Design review of a minibinder against archaeal large ribosomal subunit protein eL14

Target sequence: MVMEVGRVCIKIAGHEAGRRCVIVEQLDNNFVVVSGVGVKRRRCNIAHLEPTDKKIDIQRGASDEEVRRALEAAGLS

Starting binder sequence: GPPLLSVSRREVEELIRFVREELRGKRSAEGFAEELREALLELVESPSEEPIPYAEDIVDDEPNPRVLRRGRRLVRRIAREYRRALQ

This is the structural model for those sequences.
Amino acid sequence: MVMEVGRVCIKIAGHEAGRRCVIVEQLDNNFVVVSGVGVKRRRCNIAHLEPTDKKIDIQRGASDEEVRRALEAAGLS
Amino acid sequence: GPPLLSVSRREVEELIRFVREELRGKRSAEGFAEELREALLELVESPSEEPIPYAEDIVDDEPNPRVLRRGRRLVRRIAREYRRALQ
């Protein structure tokens, strides 16, 4: 799966492990910014994400509210 | 009132200087340094338990072993002192 804006992922490490999030920005080969319902918006190492086959339609840099609404609309919150 | 933690703003800034020097030239270094600085200053200046796991996660994402070791040392000290202060 491509680690791209809109890619729905599951965190696999840290205190938010098991929670769903979405990539909102690509930073470099190792880091993205994620946000999700129950997942605080921050820079995240891609090694700590498991991508799913689902992608939601959001702009780069989408706000936490936009992400929440898109996840809810897709039934993924 | 008296500070809840012994860790000071100066100690946070010293860690952030080290991080910036150690990661000089890396694309995400400044963003990482600023994110870590904000999380740690929040803990030191407005202590609460909720942000501690986020600070730990920020540090744990860094692959550079020197940054990882020093960041963990400070965050773990903050966590211990905060929990001790609540008892």
């Amino acid at each position: 799966m491509v680690m791209e804006v809109g890619r729905v992922c599951i965190k696999i490490a840290g205190h938010e492990a098991g929670r769903r999030c979405v990539i909102v920005e690509q930073l470099d080969n190792n880091f993205v910014v994620v946000s999700g319902v129950g997942v605080k918006r921050r820079r995240c190492n891609i090694a700590h994400l498991e991508p799913t086959d689902k992608k939601i339609d959001i702009q780069r840099g989408a706000s936490d509210e936009e992400v929440r609404r898109a996840l809810e609309a897709a039934g993924l919150s | 009132g008296p500070p809840l933690l012994s860790v000071s703003r100066r100690e946070v800034e010293e860690l952030i200087r080290f991080v910036r020097e150690e990661l000089r030239g890396k694309r995400s270094a400044e963003g990482f340094a600023e994110e870590l600085r904000e999380a740690l200053l929040e803990l030191v200046e407005s202590p609460s338990e909720e942000p501690i796991p986020y600070a730990e996660d920020i540090v744990d994402d860094e692959p550079n072993p020197r940054v990882l070791r020093r960041g963990r040392r400070l965050v773990r000290r903050i966590a211990r002192e905060y929990r001790r202060a609540l008892q």

All structures and outcomes described here were computed from models of the interface, and none was measured.

Step 1. F32H replaced a phenylalanine in the binder's second helix that lay against target R43. Predicted binding was stronger, and the variant became the template. Histidine kept the packing and added a hydrogen bond to R43, while binder E35 gained a salt bridge to the same arginine. A ring that can also accept a hydrogen bond probably suits this partner.

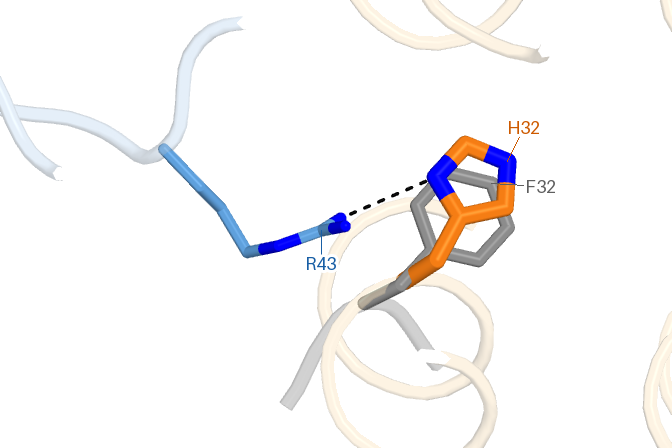
F32H beside target R43, with the old side chain in gray, the new one in orange and target residues in blue. Dashes in these pictures mark polar contacts in a single prediction; a bond that most other predictions lack is treated as absent in the text.

Step 2. H32D exchanged that histidine, with its two kinds of contact to target R43, for an acid. The edit was predicted to be deleterious. Aspartate formed a salt bridge but no longer packed against the arginine, suggesting that charge could not make up for the ring.

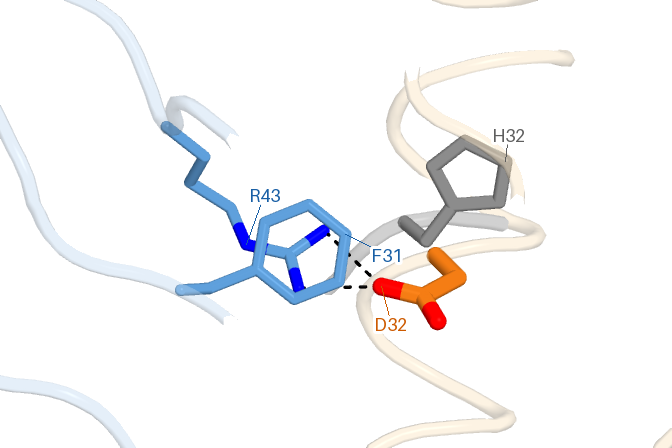
H32D with target F31 and R43.

Step 3. P53H+P63F changed two prolines, one in the third helix against target H15 and one in a loop against target F31. Predicted binding weakened. Binder H53 still met H15 and F63 spread across target N30, F31 and N45, but binder Y54 lost its contact with H15. The cost could not be assigned to either edit.

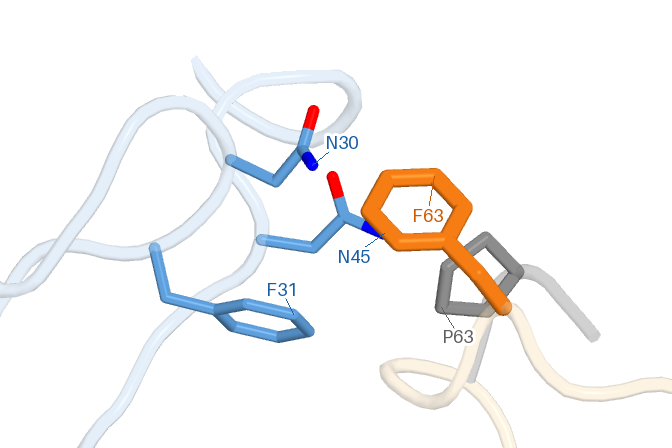
P63F among target N30, F31 and N45.

Step 4. P53S+Y54D altered neighbors that both touched target H15, the tyrosine also reaching target K40. The pair was predicted to be deleterious. Serine stayed against H15, while aspartate left it and formed a salt bridge with K40. Reduced cover over H15 may have outweighed the new charge pairing.

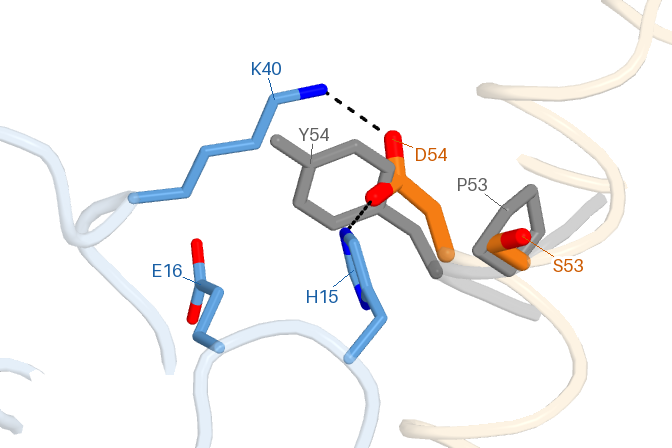
P53S+Y54D near target H15, E16 and K40.

Step 5. E35N replaced the glutamate that packed and formed a salt bridge with target R43. Predicted binding was far weaker, and the binder could not be placed reliably. Asparagine probably lacked both the reach and the charge to engage the arginine.

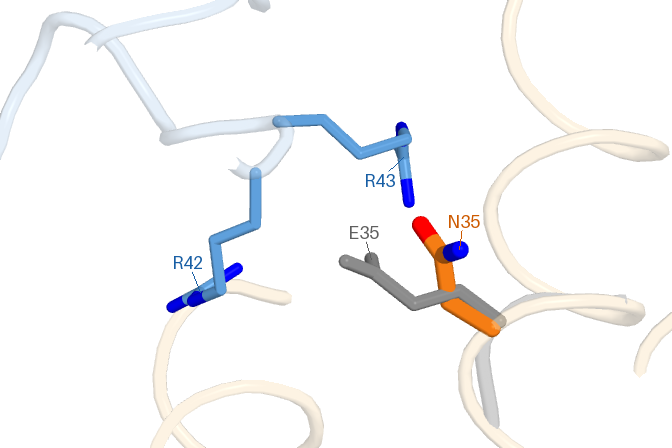
E35N laid onto the template's pose, with target R42 and R43.

Step 6. D57E lengthened an aspartate that nestled against target G14 and H15, hydrogen bonding to the histidine's backbone and side chain. This was predicted to be strongly deleterious, with no dependable binding arrangement. Since the charge was unchanged, the extra carbon likely spoiled a close fit to the loop.

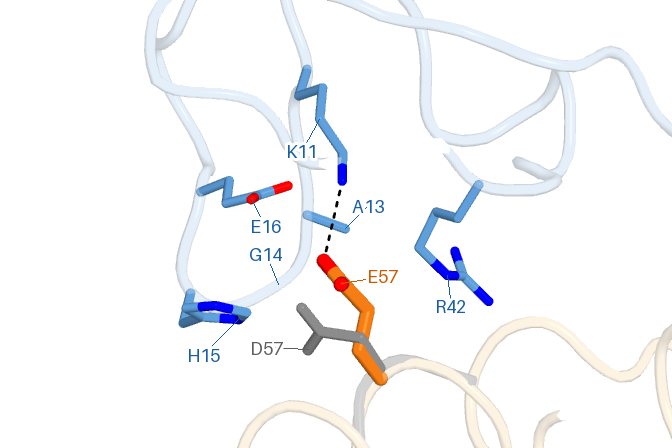
D57E with target K11, A13, G14, H15, E16 and R42.

Step 7. D57N swapped the same acid, on target G14 and H15, for an amide of similar size. Predicted binding again fell sharply, and the binder's position was uncertain. Together, the two substitutions suggested that this site needs both aspartate's length and its carboxylate.

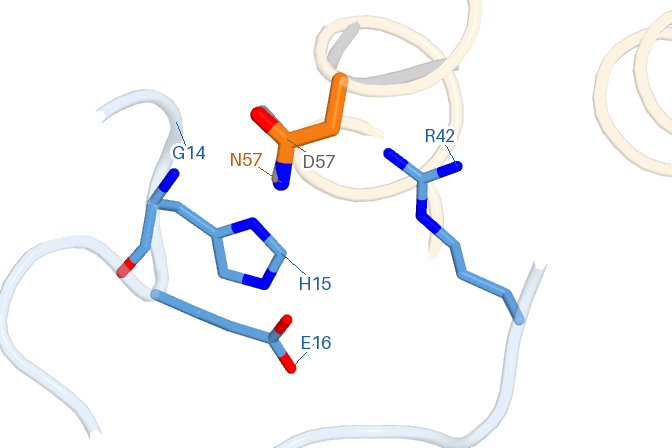
D57N superimposed on the template's pose, beside target G14, H15, E16 and R42.

Step 8. E35Y put an aromatic ring in place of the glutamate paired with target R43. The edit was predicted to be highly deleterious and gave no credible complex. With small and large neutral replacements both faring badly, negative charge was the likeliest missing feature.

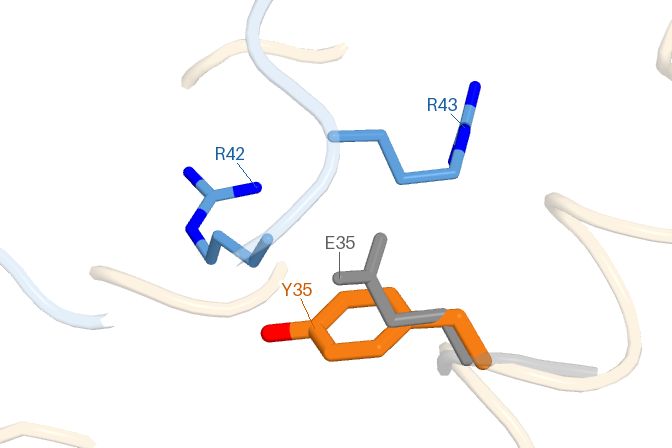
E35Y laid onto the template's pose, near target R42 and R43.

Step 9. Y54F+D61I removed the hydroxyl from the tyrosine on target H15 and K40 and replaced a well-connected aspartate. Binder D61 had formed a salt bridge with target R42, hydrogen bonded to N45 and H48, and packed against F31 and N45. Predicted binding was much weaker, with no trustworthy placement. Isoleucine cannot make those polar side-chain contacts, a plausible cause, although neither edit was tested alone.

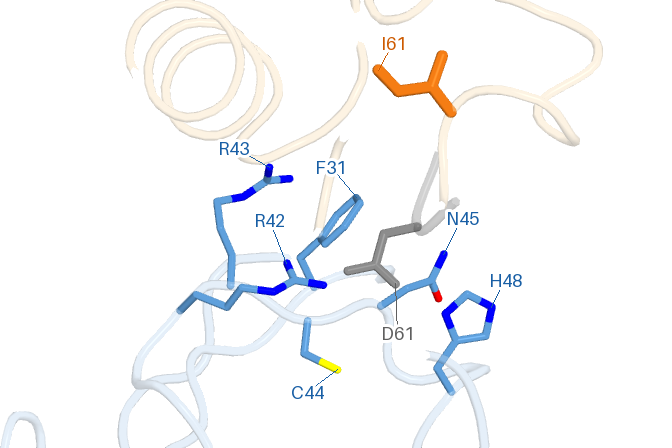
D61I superimposed on the template's pose, with target F31, R42, R43, C44, N45 and H48.

Step 10. H32F+D60E reversed the first edit, at target R43, and lengthened an aspartate that only grazed target H48. The combination was predicted to be deleterious. Binder E60 remained peripheral, and F32 packed against R43 without a hydrogen bond. Given step 1, the loss of histidine probably explained the decline.

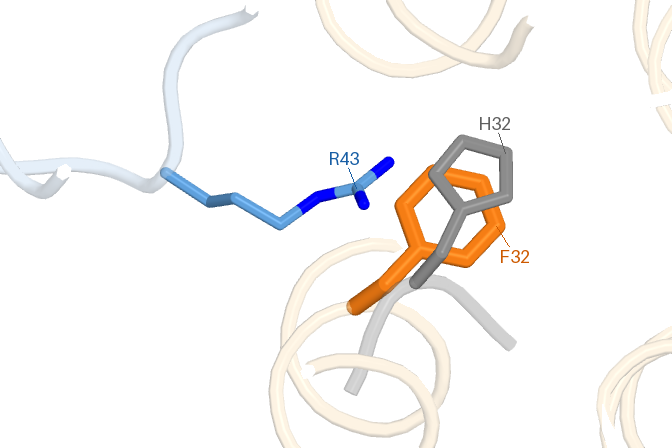
H32F beside target R43.

Step 11. Y54W+D60S enlarged the ring on target H15 and K40 and trimmed the residue skirting target H48. Predicted binding was weaker. Tryptophan additionally reached target E16 and R42, while serine stayed marginal and binder S28 lost a backbone hydrogen bond to target D28. The wider footprint brought no net benefit, and the contacts offered no clear reason.

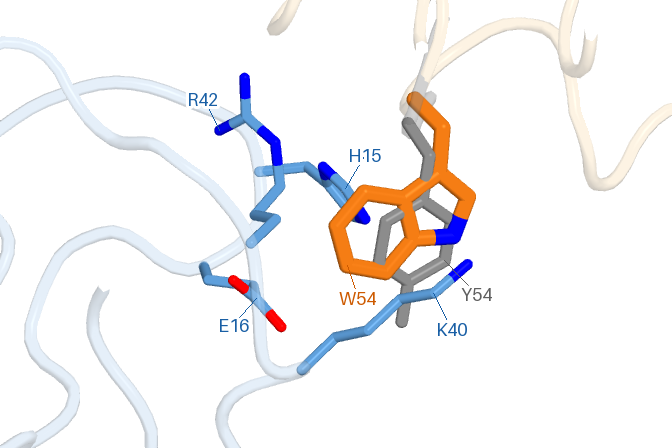
Y54W among target H15, E16, K40 and R42.

Step 12. G31W added a large side chain where glycine had scarcely met target R43. It was predicted to be deleterious. Tryptophan covered target L27, V33, R42 and R43, but binder E35 lost its packing and salt bridge with R43. The bulk may have disturbed that pairing, a cost that a new bridge from binder E62 did not offset.

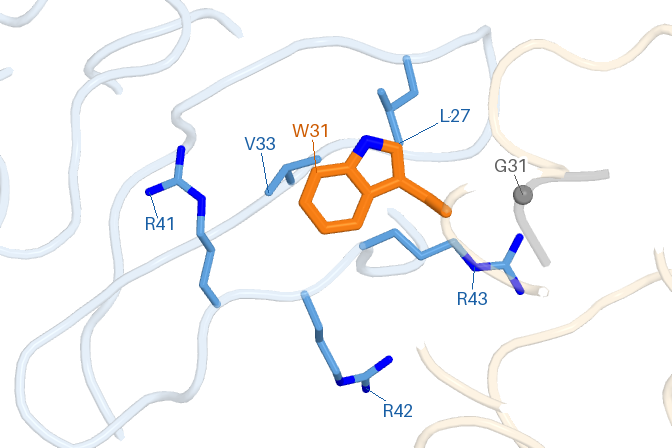
G31W with target L27, V33, R41, R42 and R43.

Step 13. S28A replaced a serine that hydrogen bonded to target D28 through both side chain and backbone. Predicted binding strengthened, and this became the template. Alanine only brushed target D28 and R43, so the contacts did not explain the gain. Its preference for helices may have helped.

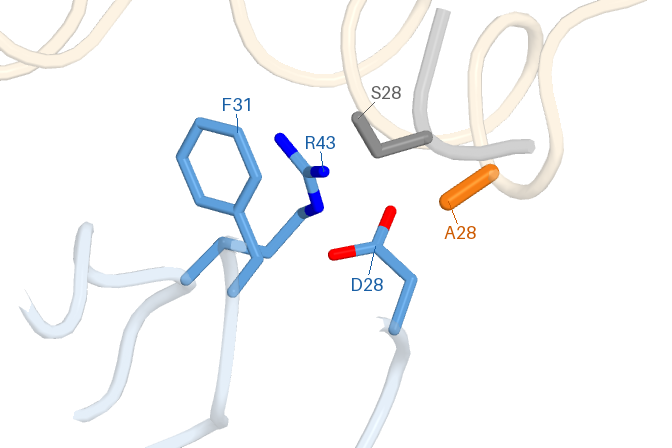
S28A near target D28, F31 and R43.

Step 14. G31T+Y54F changed the glycine at the edge of target R43 and the tyrosine against target H15 and K40. The pair was predicted to be strongly deleterious. Threonine found no lasting partner, phenylalanine kept the tyrosine's contacts and added target R42, and binder D61 left target F31. These modest shifts did not account for so large a loss.

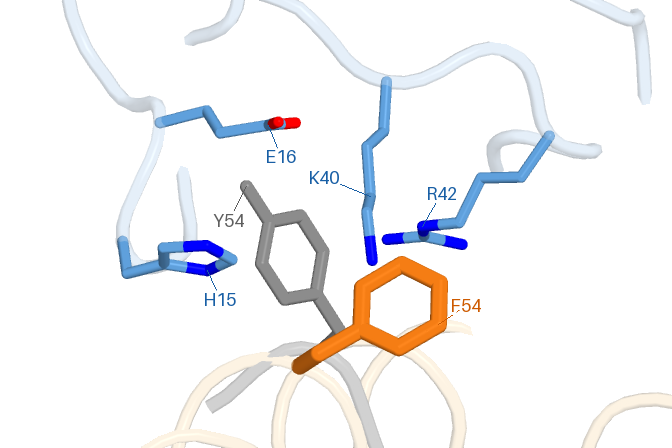
Y54F with target H15, E16, K40 and R42.

Step 15. G31V+P53L placed aliphatic side chains at the glycine near target R43 and the proline on target H15. The edits were predicted to be beneficial, and both entered the template. Valine packed against target L27 and R43, leucine stayed on H15, and binder R27 gained a salt bridge to target E25, although binder E35 lost its bridge to R43. Compact nonpolar packing probably helped, but the two contributions could not be separated.

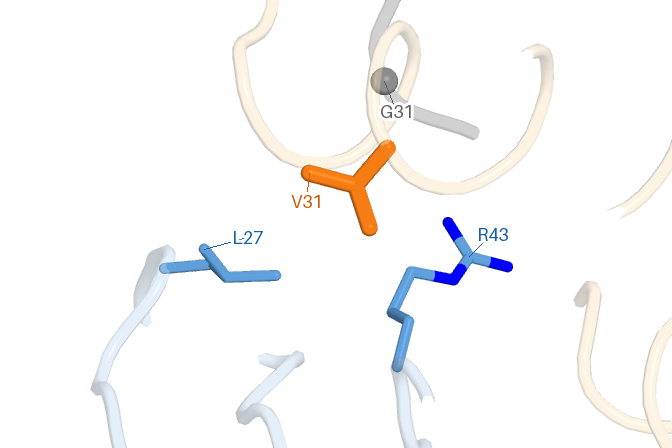
G31V against target L27 and R43.

Step 16. A29G+Y54D changed an alanine with no consistent target contact and the tyrosine, which by then packed against target K40 and R42 and hydrogen bonded to the R41 backbone. Predicted binding was stronger, and the pair was carried forward. Glycine hardly touched target R43. Aspartate formed a salt bridge with K40 and a hydrogen bond with target H15, despite lying near the like-charged target E16. Binder E50 also bonded to H15, and D61 gained a bridge to R43. The contrast with step 4 suggested that the value of Y54D depends on its surroundings, including the partner edit.

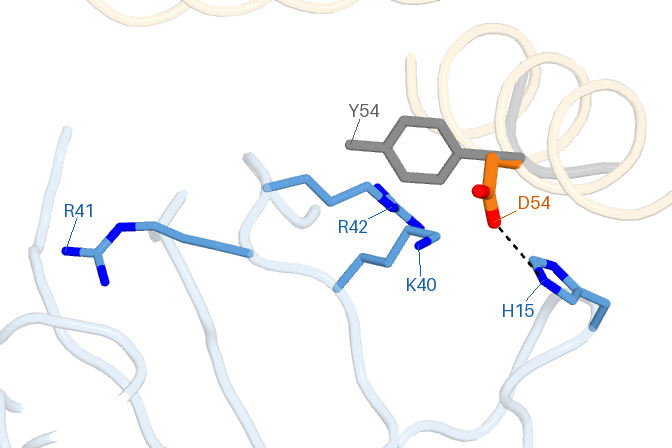
Y54D with target H15, K40, R41 and R42.

Step 17. P63E replaced the loop proline resting on target F31. It was predicted to be neutral, and the template stayed unchanged. Glutamate hydrogen bonded to target N30 and N45, but binder A28, V31 and D61 each lost an interaction with target R43. The gains and losses apparently balanced.

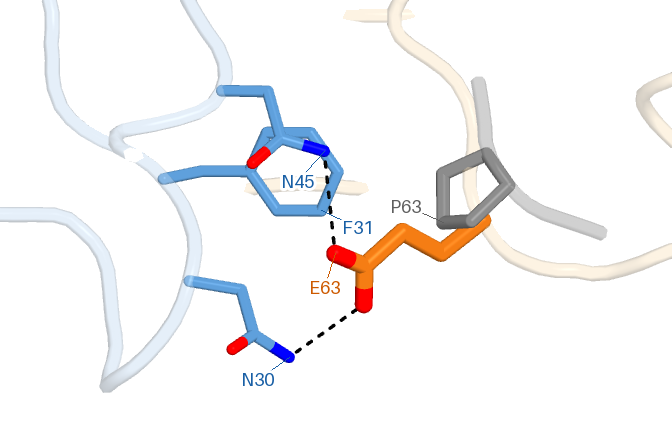
P63E near target N30, F31 and N45.

Step 18. A28D charged an alanine that had come to pack against target L27 and F31, with its backbone hydrogen bonded to target R43. Predicted binding was far weaker. The new aspartate sat close to the target's own D28, while binder V31 lost its packing and binder R27 its salt bridge. Repulsion between the acids probably unsettled this end of the helix.

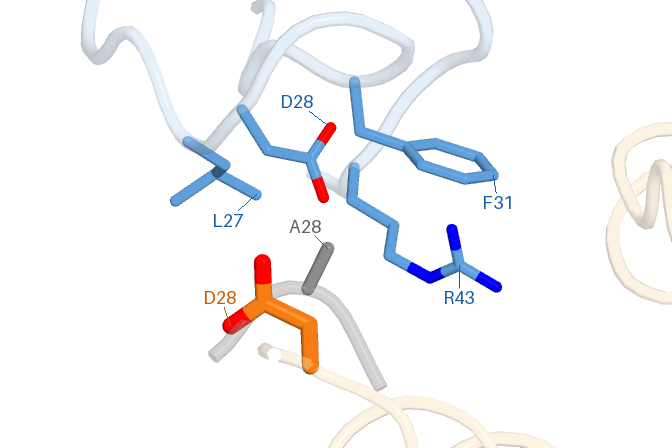
A28D with target L27, D28, F31 and R43.

The best design came from step 16 and carried S28A+A29G+G31V+F32H+P53L+Y54D. Its interface was modelled with confidence, and its predicted binding was far stronger than that of the starting design.

Final binder sequence: GPPLLSVSRREVEELIRFVREELRGKRAGEVHAEELREALLELVESPSEEPILDAEDIVDDEPNPRVLRRGRRLVRRIAREYRRALQ

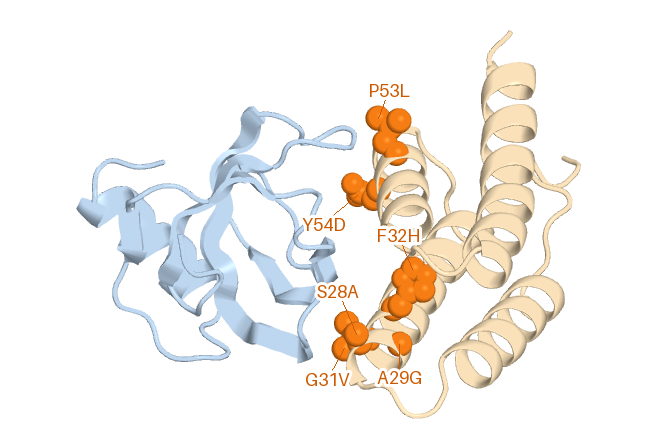
The final complex, with the target in pale blue, the binder in pale orange and side chains differing from the start as orange spheres.

The predictions favored a binder that engages two regions of eL14. At the strand bearing target R42 and R43, they favored histidine at binder position 32, glutamate at 35 and aspartate at 61, which also reached target N45 and H48. Toward target L27, compact nonpolar residues fitted: alanine at binder position 28 and, as part of a pair, valine at 31. At the target's G14 and H15 loop, binder position 57 called for aspartate, with even its closest substitutes disfavored. The best model also had leucine at 53 against target H15 and aspartate at 54 beside target K40, though both arrived with partner edits.

The predictions argued against an acid facing target D28, tryptophan at binder position 31, and neutral replacements for binder E35. Y54F also warranted caution, since both pairs containing it lost heavily. Added contacts were a poor guide by themselves, and preserving the networks around target R43 and H15 appeared to matter more.